# Mutating a nanobody against a bacterial DUF503 family protein

The target, a DUF503 family protein from bacteria: MVFSLGRIALYLREKPPSLKEKRRVVKSLKDRIRARFNVSISEVDNQDLRHRATLGIALVCSDRKQAQTISDRIVEFIREAKKVEIIEHDFIIENY

The starting nanobody, numbered sequentially along its chain: EVQLVESGGGLVQAGGSLRLSCVASGILDYRSNHAWYRQPPGNERDWVATIEGSRATYADSVKGRFTVSRDNAKNTLYLQMNSLEPEDTATYYCWDSKRRIWGQGTLVTVSS

Folding the sequences together gives this model.
């Protein structure tokens, strides 16, 4: 069994006017990712910042190539979102 | 171990230009994220620009004025800064996201 654990640091364009509005943007993004990918996803850092959000993502696969492919596709899906930019991302892919 | 060393900072008048360099002691992986951050005096370190492969992205405050680039033959990351403003005054840091290492920084001071 192979797992992928990802950390994706985001910059929110047009700094939301409140934490409530920031959380709506982040929730919308998380919901769209969960709808397209079979992953666990949460905001894991920068919850108190209007212009930043860090997402944690976890998934399991049968092989490393598939895990890498899915992880890459999640990154590209986020890049297409207009309200955020990826500051950095890092994924660990390991056998279990 | 791999180290990052920034250079090219200095004092410049508003409207001027500077090019910062970040030299790695090892091979830069052009497919990984390399970034510039800056820390204004008395403030937190803030994201400026990221490059991954040929893709460059910028914080809104520098877009159109700054250009990030990489010379893989020289293991060097660049930040070209044009139309500098006093608000750009900061210590600029290079970041390698794969290795999770920072450079020691180079000071840029923009006078009016």
């Amino acid at each position: 069994m192979v797992f992928s654990l990802g950390r994706i640091a985001l910059y929110l364009r047009e700094k939301p006017p409140s934490l409530k509005e920031k959380r709506r943007v982040v929730k919308s993004l998380k919901d769209r990712i969960r709808a397209r990918f079979n992953v666990s996803i949460s905001e894991v850092d920068n919850q108190d910042l209007r212009h930043r959000a860090t997402l944690g993502i976890a998934l399991v696969c049968s092989d490393r190539k598939q895990a890498q492919t899915i992880s890459d596709r999640i990154v590209e899906f986020i890049r297409e979102a207009k309200k955020v930019e990826i500051i950095e991302h890092d994924f660990i892919i390991e056998n279990y | 171990e791999v180290q990052l060393v920034e250079s090219g900072g200095g004092l410049v008048q508003a409207g001027g230009s500077l090019r910062l360099s970040c030299v790695a002691s090892g091979i830069l992986d052009y497919r990984s994220n390399h970034a510039w951050y800056r820390q204004p005096p008395g403030n937190e370190r803030d994201w400026v620009a990221t490059i991954e492969g040929s893709r460059a992205t910028y914080a809104d405050s520098v877009k159109g004025r700054f250009t990030v680039s990489r010379d893989n033959a020289k293991n060097t990351l660049y930040l070209q800064m044009n139309s500098l403003e006093p608000e750009d005054t900061a210590t600029y840091y290079c970041w390698d996201s794969k290795r999770r290492i920072w450079g020691q920084g180079t000071l840029v001071t923009v006078s009016s």

Every structure and binding outcome described here was predicted by computation, and none was measured.

## Round 1: R55S

The sequence containing R55S was predicted to bind more loosely than the starting design, the first incumbent. In the binder's CDR2 loop, R55 had formed a salt bridge with target E76 and lain against target R79, despite their shared positive charge. With serine, the complex could not be modelled reliably. A short polar side chain probably could not cover this patch, and the mutation was dropped.

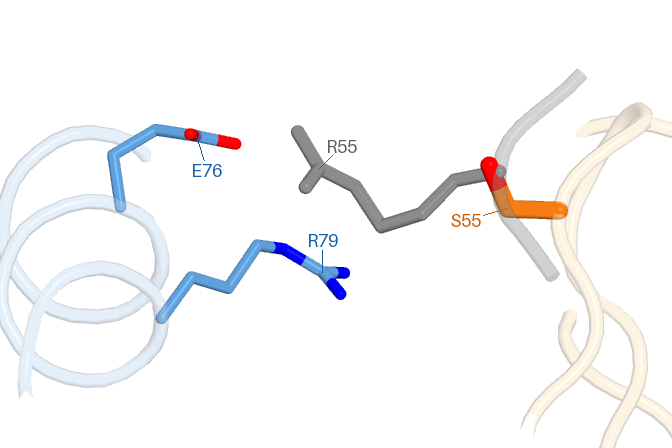
R55S beside target E76 and R79, with the old side chain in gray, the new one in orange and target residues in blue. Throughout, dashed lines are the polar contacts of just the one model drawn; the text goes by what most predictions agree on, which may be fewer bonds.

## Round 2: S97D

Introducing S97D gave a decline in predicted binding. Binder S97, in CDR3, had rested against target E88. The variant had no dependable docking to inspect, but aspartate would plausibly set one negative charge against another. Serine stayed.

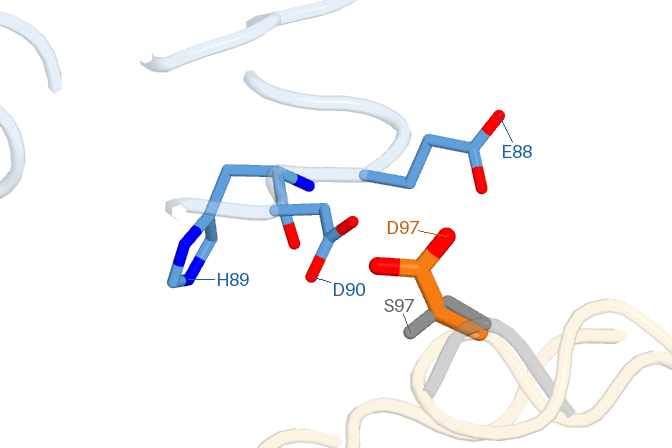
S97D laid onto the earlier design's pose, with target E88, H89 and D90.

## Round 3: S97Y

For the S97Y variant, predicted affinity fell relative to the incumbent. Tyrosine kept a hydroxyl but brought a large ring to the place where serine had touched target E88. The binder's placement became uncertain, so crowding was only a likely explanation. The starting design remained the incumbent.

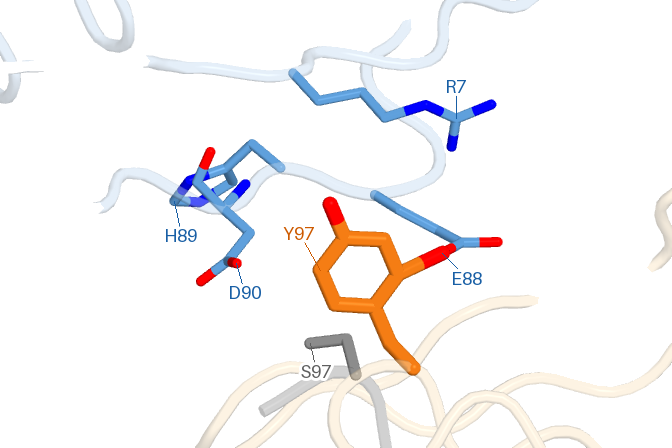
S97Y with target R7, E88, H89 and D90.

## Round 4: W95Y

In the W95Y variant, the modelled association with the target was about as strong as in the incumbent. Binder W95, in CDR3, had both touched target E88 and donated a hydrogen bond to it. Tyrosine preserved the contact without the bond, while binder A59 gained contact with target Y11 and binder D60 hydrogen-bonded to that same residue. Either aromatic side chain seemed acceptable, and tryptophan was retained.

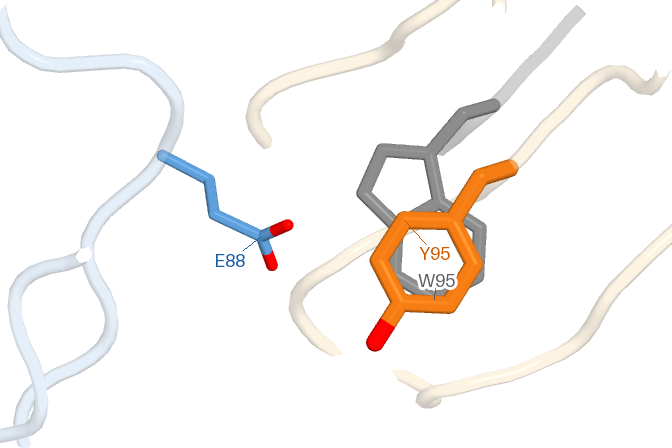
W95Y beside target E88.

## Round 5: R55N

R55N seemed to hurt binding in the prediction and was discarded. Asparagine can form hydrogen bonds, but it lacks the charge that had paired binder R55 with target E76 and the long hydrocarbon stem suited to lying along target R79. No trustworthy arrangement emerged to show which loss mattered more.

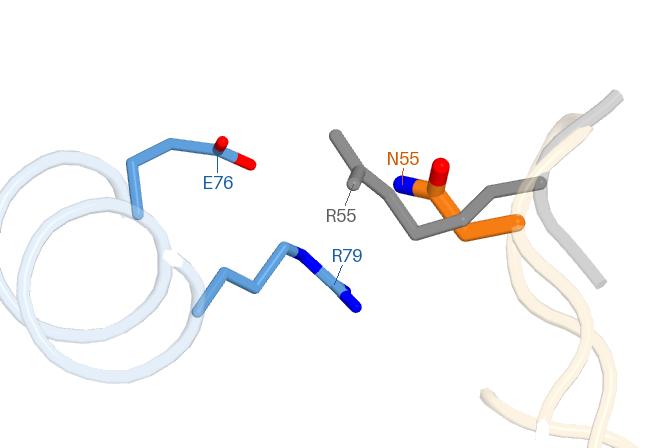
R55N with target E76 and R79.

## Round 6: R55D

The sequence containing R55D was computed to bind more loosely than the incumbent. In principle, aspartate could have attracted target R79, although it could also have repelled target E76, the arginine's former partner. Its contacts could not be assigned with confidence. Like serine and asparagine, it may have been too short and polar, and binder R55 stayed.

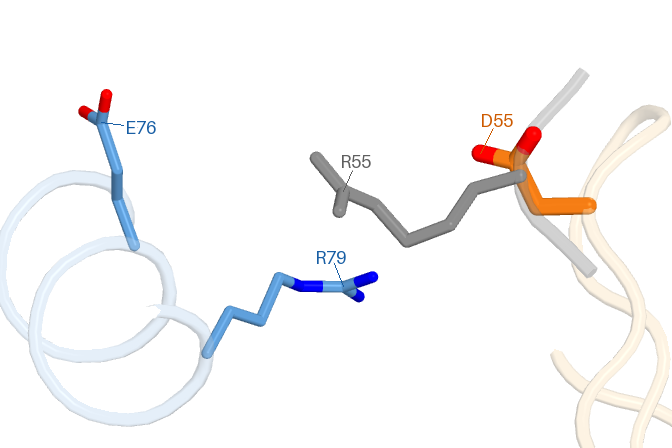
R55D with target E76 and R79.

## Round 7: A59M

Introducing A59M brought an improvement in predicted binding. Binder A59, in CDR2, had made no consistent contact, whereas methionine lay against target Y11. Its flexible, nonpolar side chain suits an aromatic ring and probably helped seat this edge of the interface.

Hydrogen bonds also appeared from binder D46 to target H51, from the backbone of binder Y58 to target R13, and from the backbone of binder D60 to target Y11. This variant became the incumbent.

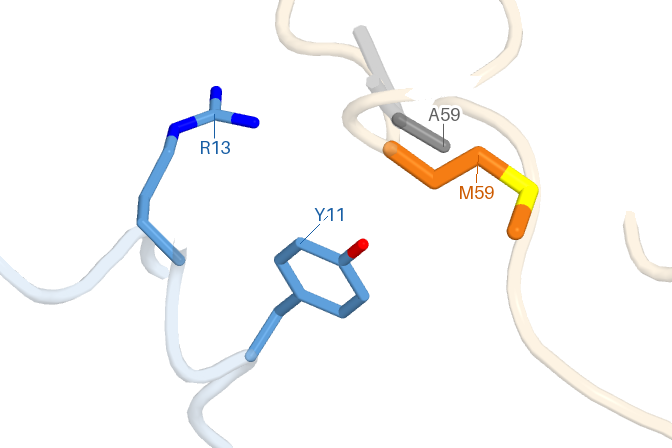
A59M with target Y11 and R13.

## Round 8: N33F, W95E and S97N

For the variant with N33F, W95E and S97N, predicted affinity fell. All three original binder residues had engaged target E88, with W95 supplying a hydrogen bond, and N33 in CDR1 had also bonded to the backbone of target H89.

The new complex was too uncertain to interpret. Glutamate at binder position 95 could have repelled target E88, but the decline could not be assigned to any one mutation. The set was rejected.

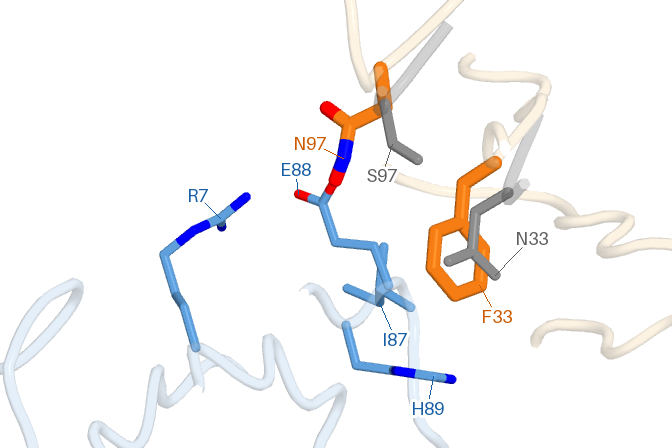
N33F and S97N with target R7, I87, E88 and H89.

## Round 9: N33L, T50L and T57H

With N33L, T50L and T57H, the modelled association was far weaker than in the incumbent. Binder N33 and T50, the latter in CDR2, had hydrogen-bonded to the target backbone at H89 and I87 respectively. Binder T57, also in CDR2, had only grazed target E85 and I86.

Leucine side chains cannot make such bonds, and histidine added bulk. Either change might have contributed, but there was no reliable structure to consult, and the mutations were not kept.

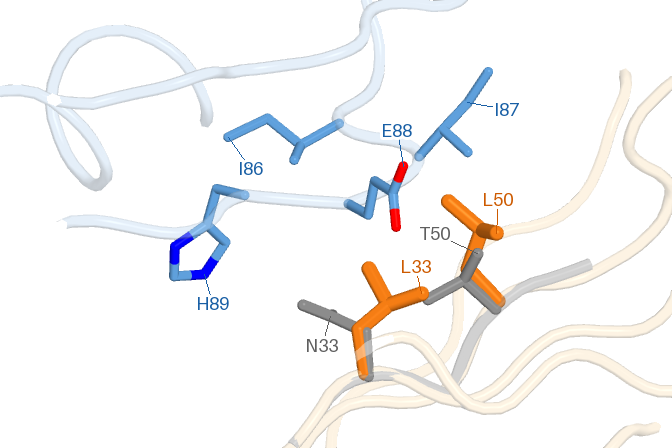
N33L and T50L laid onto the earlier design's pose, with target I86, I87, E88 and H89.

## Round 10: N33S, T57V and M59A

Together, N33S, T57V and M59A seemed neutral for predicted binding. Binder S33 still touched target E88 but lost the bond to the backbone of target H89. Binder V57 made fuller contact with target E85, and the restored A59 now reached target Y11. Elsewhere, binder S97 gained a hydrogen bond to target E88, while binder D46 lost its bond to target H51.

Gains and losses may have cancelled, so this round did not show that methionine was dispensable on its own. The incumbent kept M59.

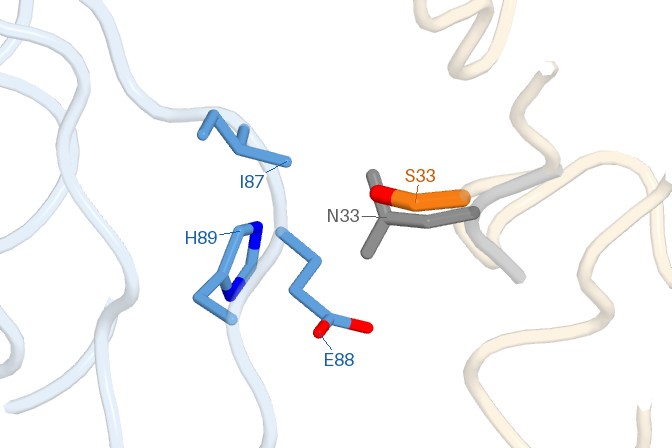
N33S with target I87, E88 and H89.

## Round 11: T57G

The sequence containing T57G was predicted to bind more tightly. Threonine had brushed target E85 and I86, and glycine kept only a faint contact with E85, so the contacts did not explain the gain. Glycine allows backbone angles that threonine resists, which might have let CDR2 settle more comfortably. The new incumbent carried A59M and T57G.

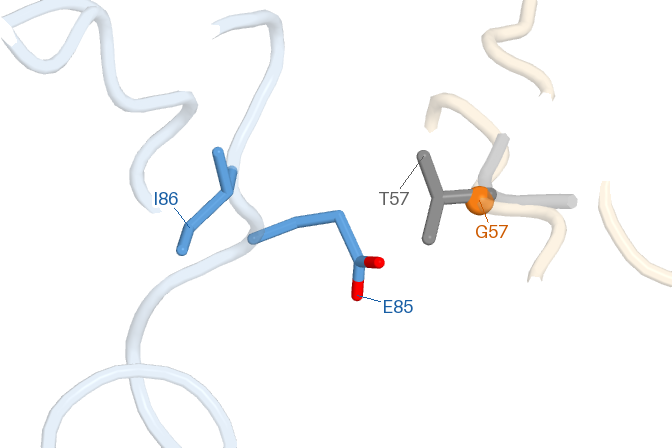
T57G with target E85 and I86.

## Round 12: N33R, T50N and S97D

Introducing N33R, T50N and S97D produced a steep decline in predicted binding. In this incumbent, binder N33 had bonded to the backbone of target I87. Arginine lost that bond while staying against target E88, whereas binder N50 preserved threonine's bond to the same backbone.

Binder D97 replaced a hydrogen bond to target E88 with a close approach of negative charges. Hydrogen bonds from binder W95 to target E88 and from binder E52 to target H89 also disappeared. Repulsion was consistent with round 2, although it could not be blamed for the whole loss. The set was discarded.

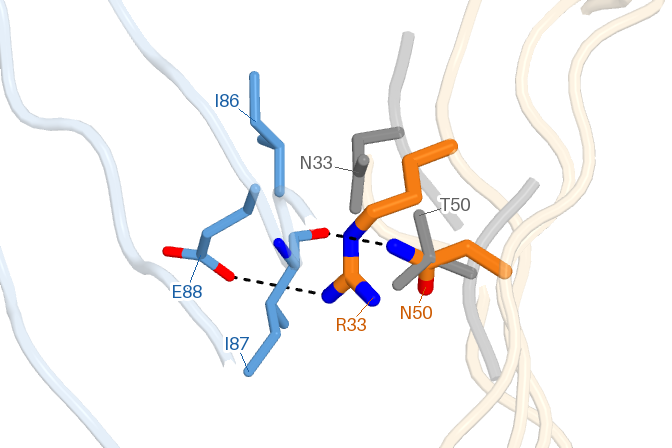
N33R and T50N with target I86, I87 and E88.

## Round 13: S97A

For the S97A variant, predicted affinity stayed roughly level. Alanine gave up serine's hydrogen bond to target E88 but remained in contact, and binder R100 gained a salt bridge to that glutamate. Taken with the aspartate and tyrosine results, this suggested that being small and uncharged mattered more here than having a hydroxyl. The incumbent stood.

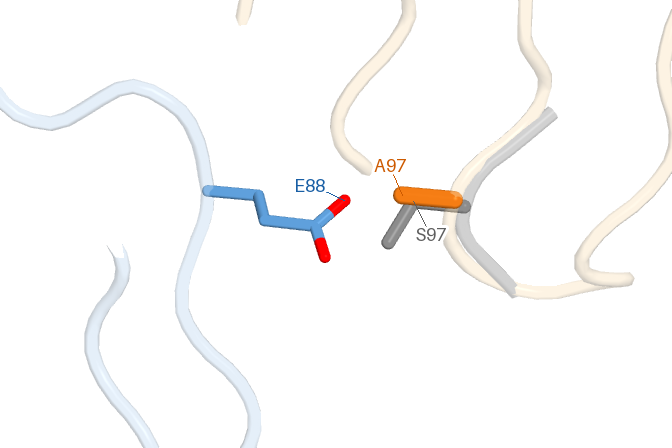
S97A beside target E88.

## Round 14: E52D

In the E52D variant, the computed hold on the target was weaker than in the incumbent. Binder E52, in CDR2, had formed a salt bridge with target R79 and had both bonded to and leaned against target H89. Aspartate kept the polar interactions but lost the close packing, while binder N33 gained a bond to the backbone of target H89.

Glutamate's extra methylene probably gave a better fit, since conserving the charge was not enough. Binder E52 was retained.

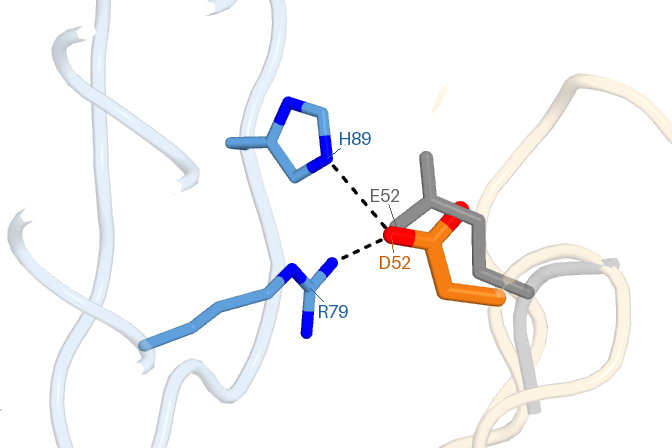
E52D with target R79 and H89.

## Round 15: A56K

A56K appeared to make little difference to predicted binding. Alanine at this CDR2 position had only skimmed target E85, and lysine did the same, forming no salt bridge despite its complementary charge. The side chain probably lay too far toward the rim to matter, and the mutation was not adopted.

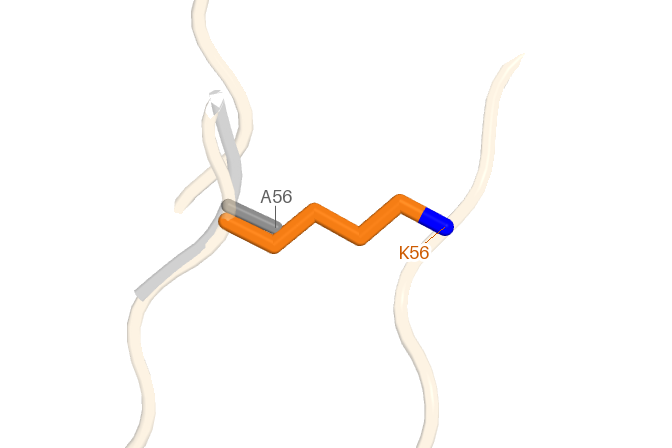
A56K, with no target residue close enough to be drawn.

## Round 16: R55I

The sequence containing R55I was predicted to bind about as tightly as the incumbent. Isoleucine gave up the salt bridge to target E76, but it also removed the positive charge beside target R79 while still nestling against that residue.

Serine, asparagine and aspartate had all fared worse, albeit in an earlier background. The comparison suggested that nonpolar contact with target R79 was an important part of arginine's contribution. With no gain from the swap, binder R55 stayed.

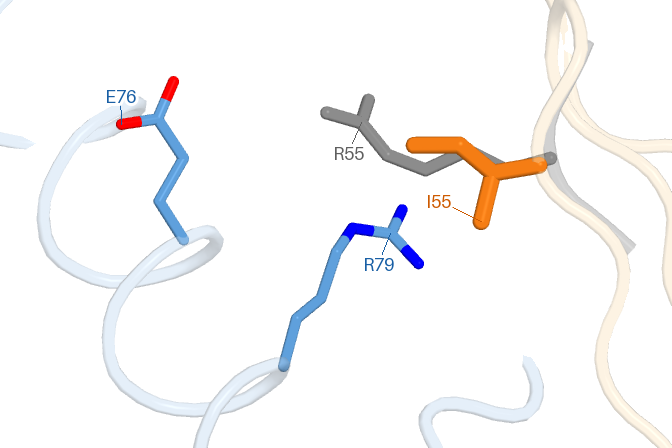
R55I with target E76 and R79.

## Round 17: M59N

Introducing M59N led to a decline in predicted binding. Asparagine still touched target Y11 and even added a hydrogen bond to it, and binder T50 gained packing against target I87. However, binder D60 lost both its backbone bond to target Y11 and its snug contact with target R13.

A polar amide must shed water to enter an interface, and the new bond may not have repaid that cost or the disturbance next door. Methionine was kept.

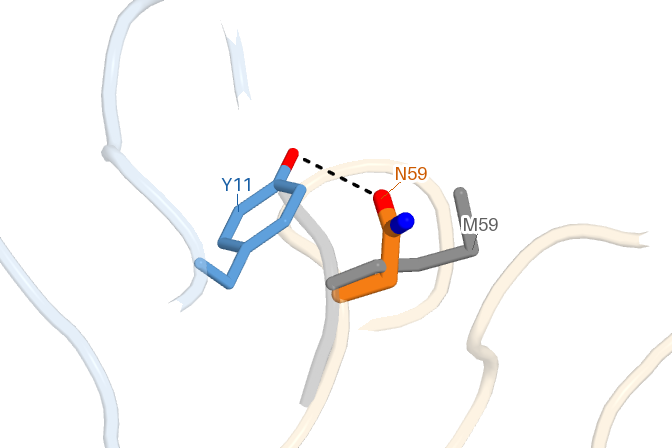
M59N beside target Y11.

## Round 18: T50W, R55E and W95N

For the variant with T50W, R55E and W95N, predicted affinity fell sharply. The mutations replaced the binder residues that had bonded to the target at the I87 backbone, E76 and E88 respectively, and no convincing binding geometry was found. Tryptophan may have crowded the backbone, glutamate may have repelled target E76, and asparagine may have fallen short of target E88. These effects could not be separated, and the incumbent remained.

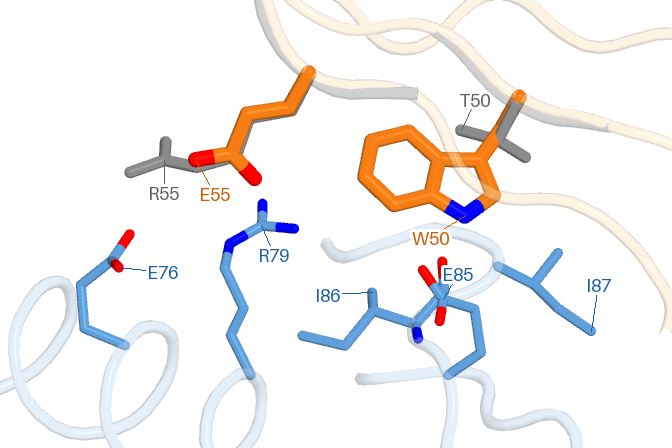
R55E and T50W laid onto the earlier design's pose, with target E76, R79, E85, I86 and I87.

## Round 19: Y30S, R31S and N33F

With Y30S, R31S and N33F, all in CDR1, the modelled association was stronger than in the incumbent. Binder positions 30 and 31 made no lasting target contact before or after. At position 33, phenylalanine gave up asparagine's bond to the backbone of target I87 and spread across target I86, I87, E88 and H89. Binder T50 gained packing against target I87, while binder E52 lost its hydrogen bond to target H89 and binder D60 its packing against target R13.

The ring's broad contact was a plausible source of the gain, but the serines could have helped by altering the loop. N33F had also appeared in the unfavorable set of round 8 and was never tested alone. All three mutations were carried forward.

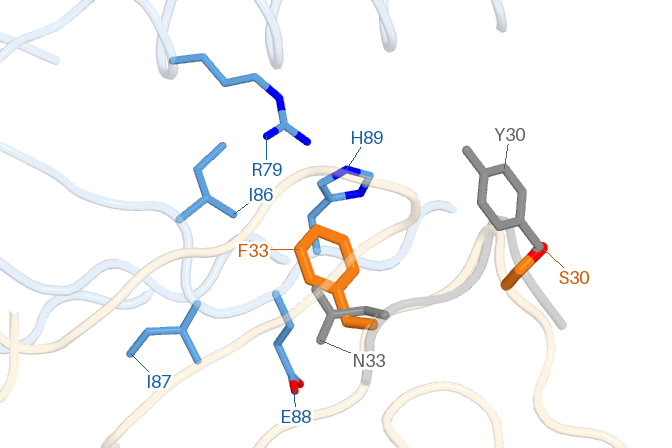
N33F and Y30S with target R79, I86, I87, E88 and H89.

## The design with Y30S, R31S, N33F, T57G and A59M

The variant from round 19 was the best overall. It was predicted to bind far better than the starting nanobody, with moderate confidence in the modelled interface.

Its sequence: EVQLVESGGGLVQAGGSLRLSCVASGILDSSSFHAWYRQPPGNERDWVATIEGSRAGYMDSVKGRFTVSRDNAKNTLYLQMNSLEPEDTATYYCWDSKRRIWGQGTLVTVSS

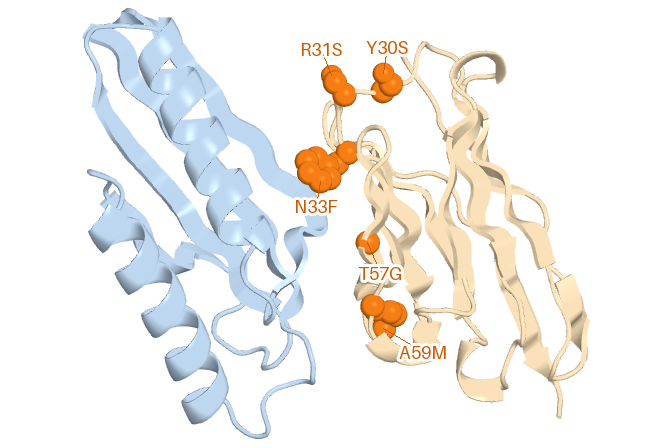
The whole final complex, with the target in pale blue, the binder in pale orange and side chains that differ from the start as orange spheres.

## What this target wanted from a binder

The predictions favored a binder that covered the target strand from I86 to H89. In the best design, binder F33 laid an aromatic ring along it, accompanied by serines at 30 and 31, and the compact T50 bonded to its backbone. Target E88 was met by binder W95, S97 and the positively charged R100. Either tryptophan or tyrosine served at 95, and a small neutral residue suited 97.

At the target helix, the models preferred glutamate to aspartate at binder position 52, opposite target R79, and a side chain with substantial hydrocarbon, arginine or isoleucine, at 55. Glycine was favored at binder position 57, and methionine at 59 against target Y11. Framework residues also contributed contacts, although none was mutated: binder W47 met target Y11 and I87, binder D46 met target H51 and R52, and binder D60 met target Y11, R13 and E14.

The predictions argued against short polar residues at binder position 55, acidic or bulky ones at 97, a shorter acid at 52 and asparagine at 59. Every set that replaced binder T50 was predicted to bind far more weakly, so that threonine also looked safer left alone, although its effect was never isolated.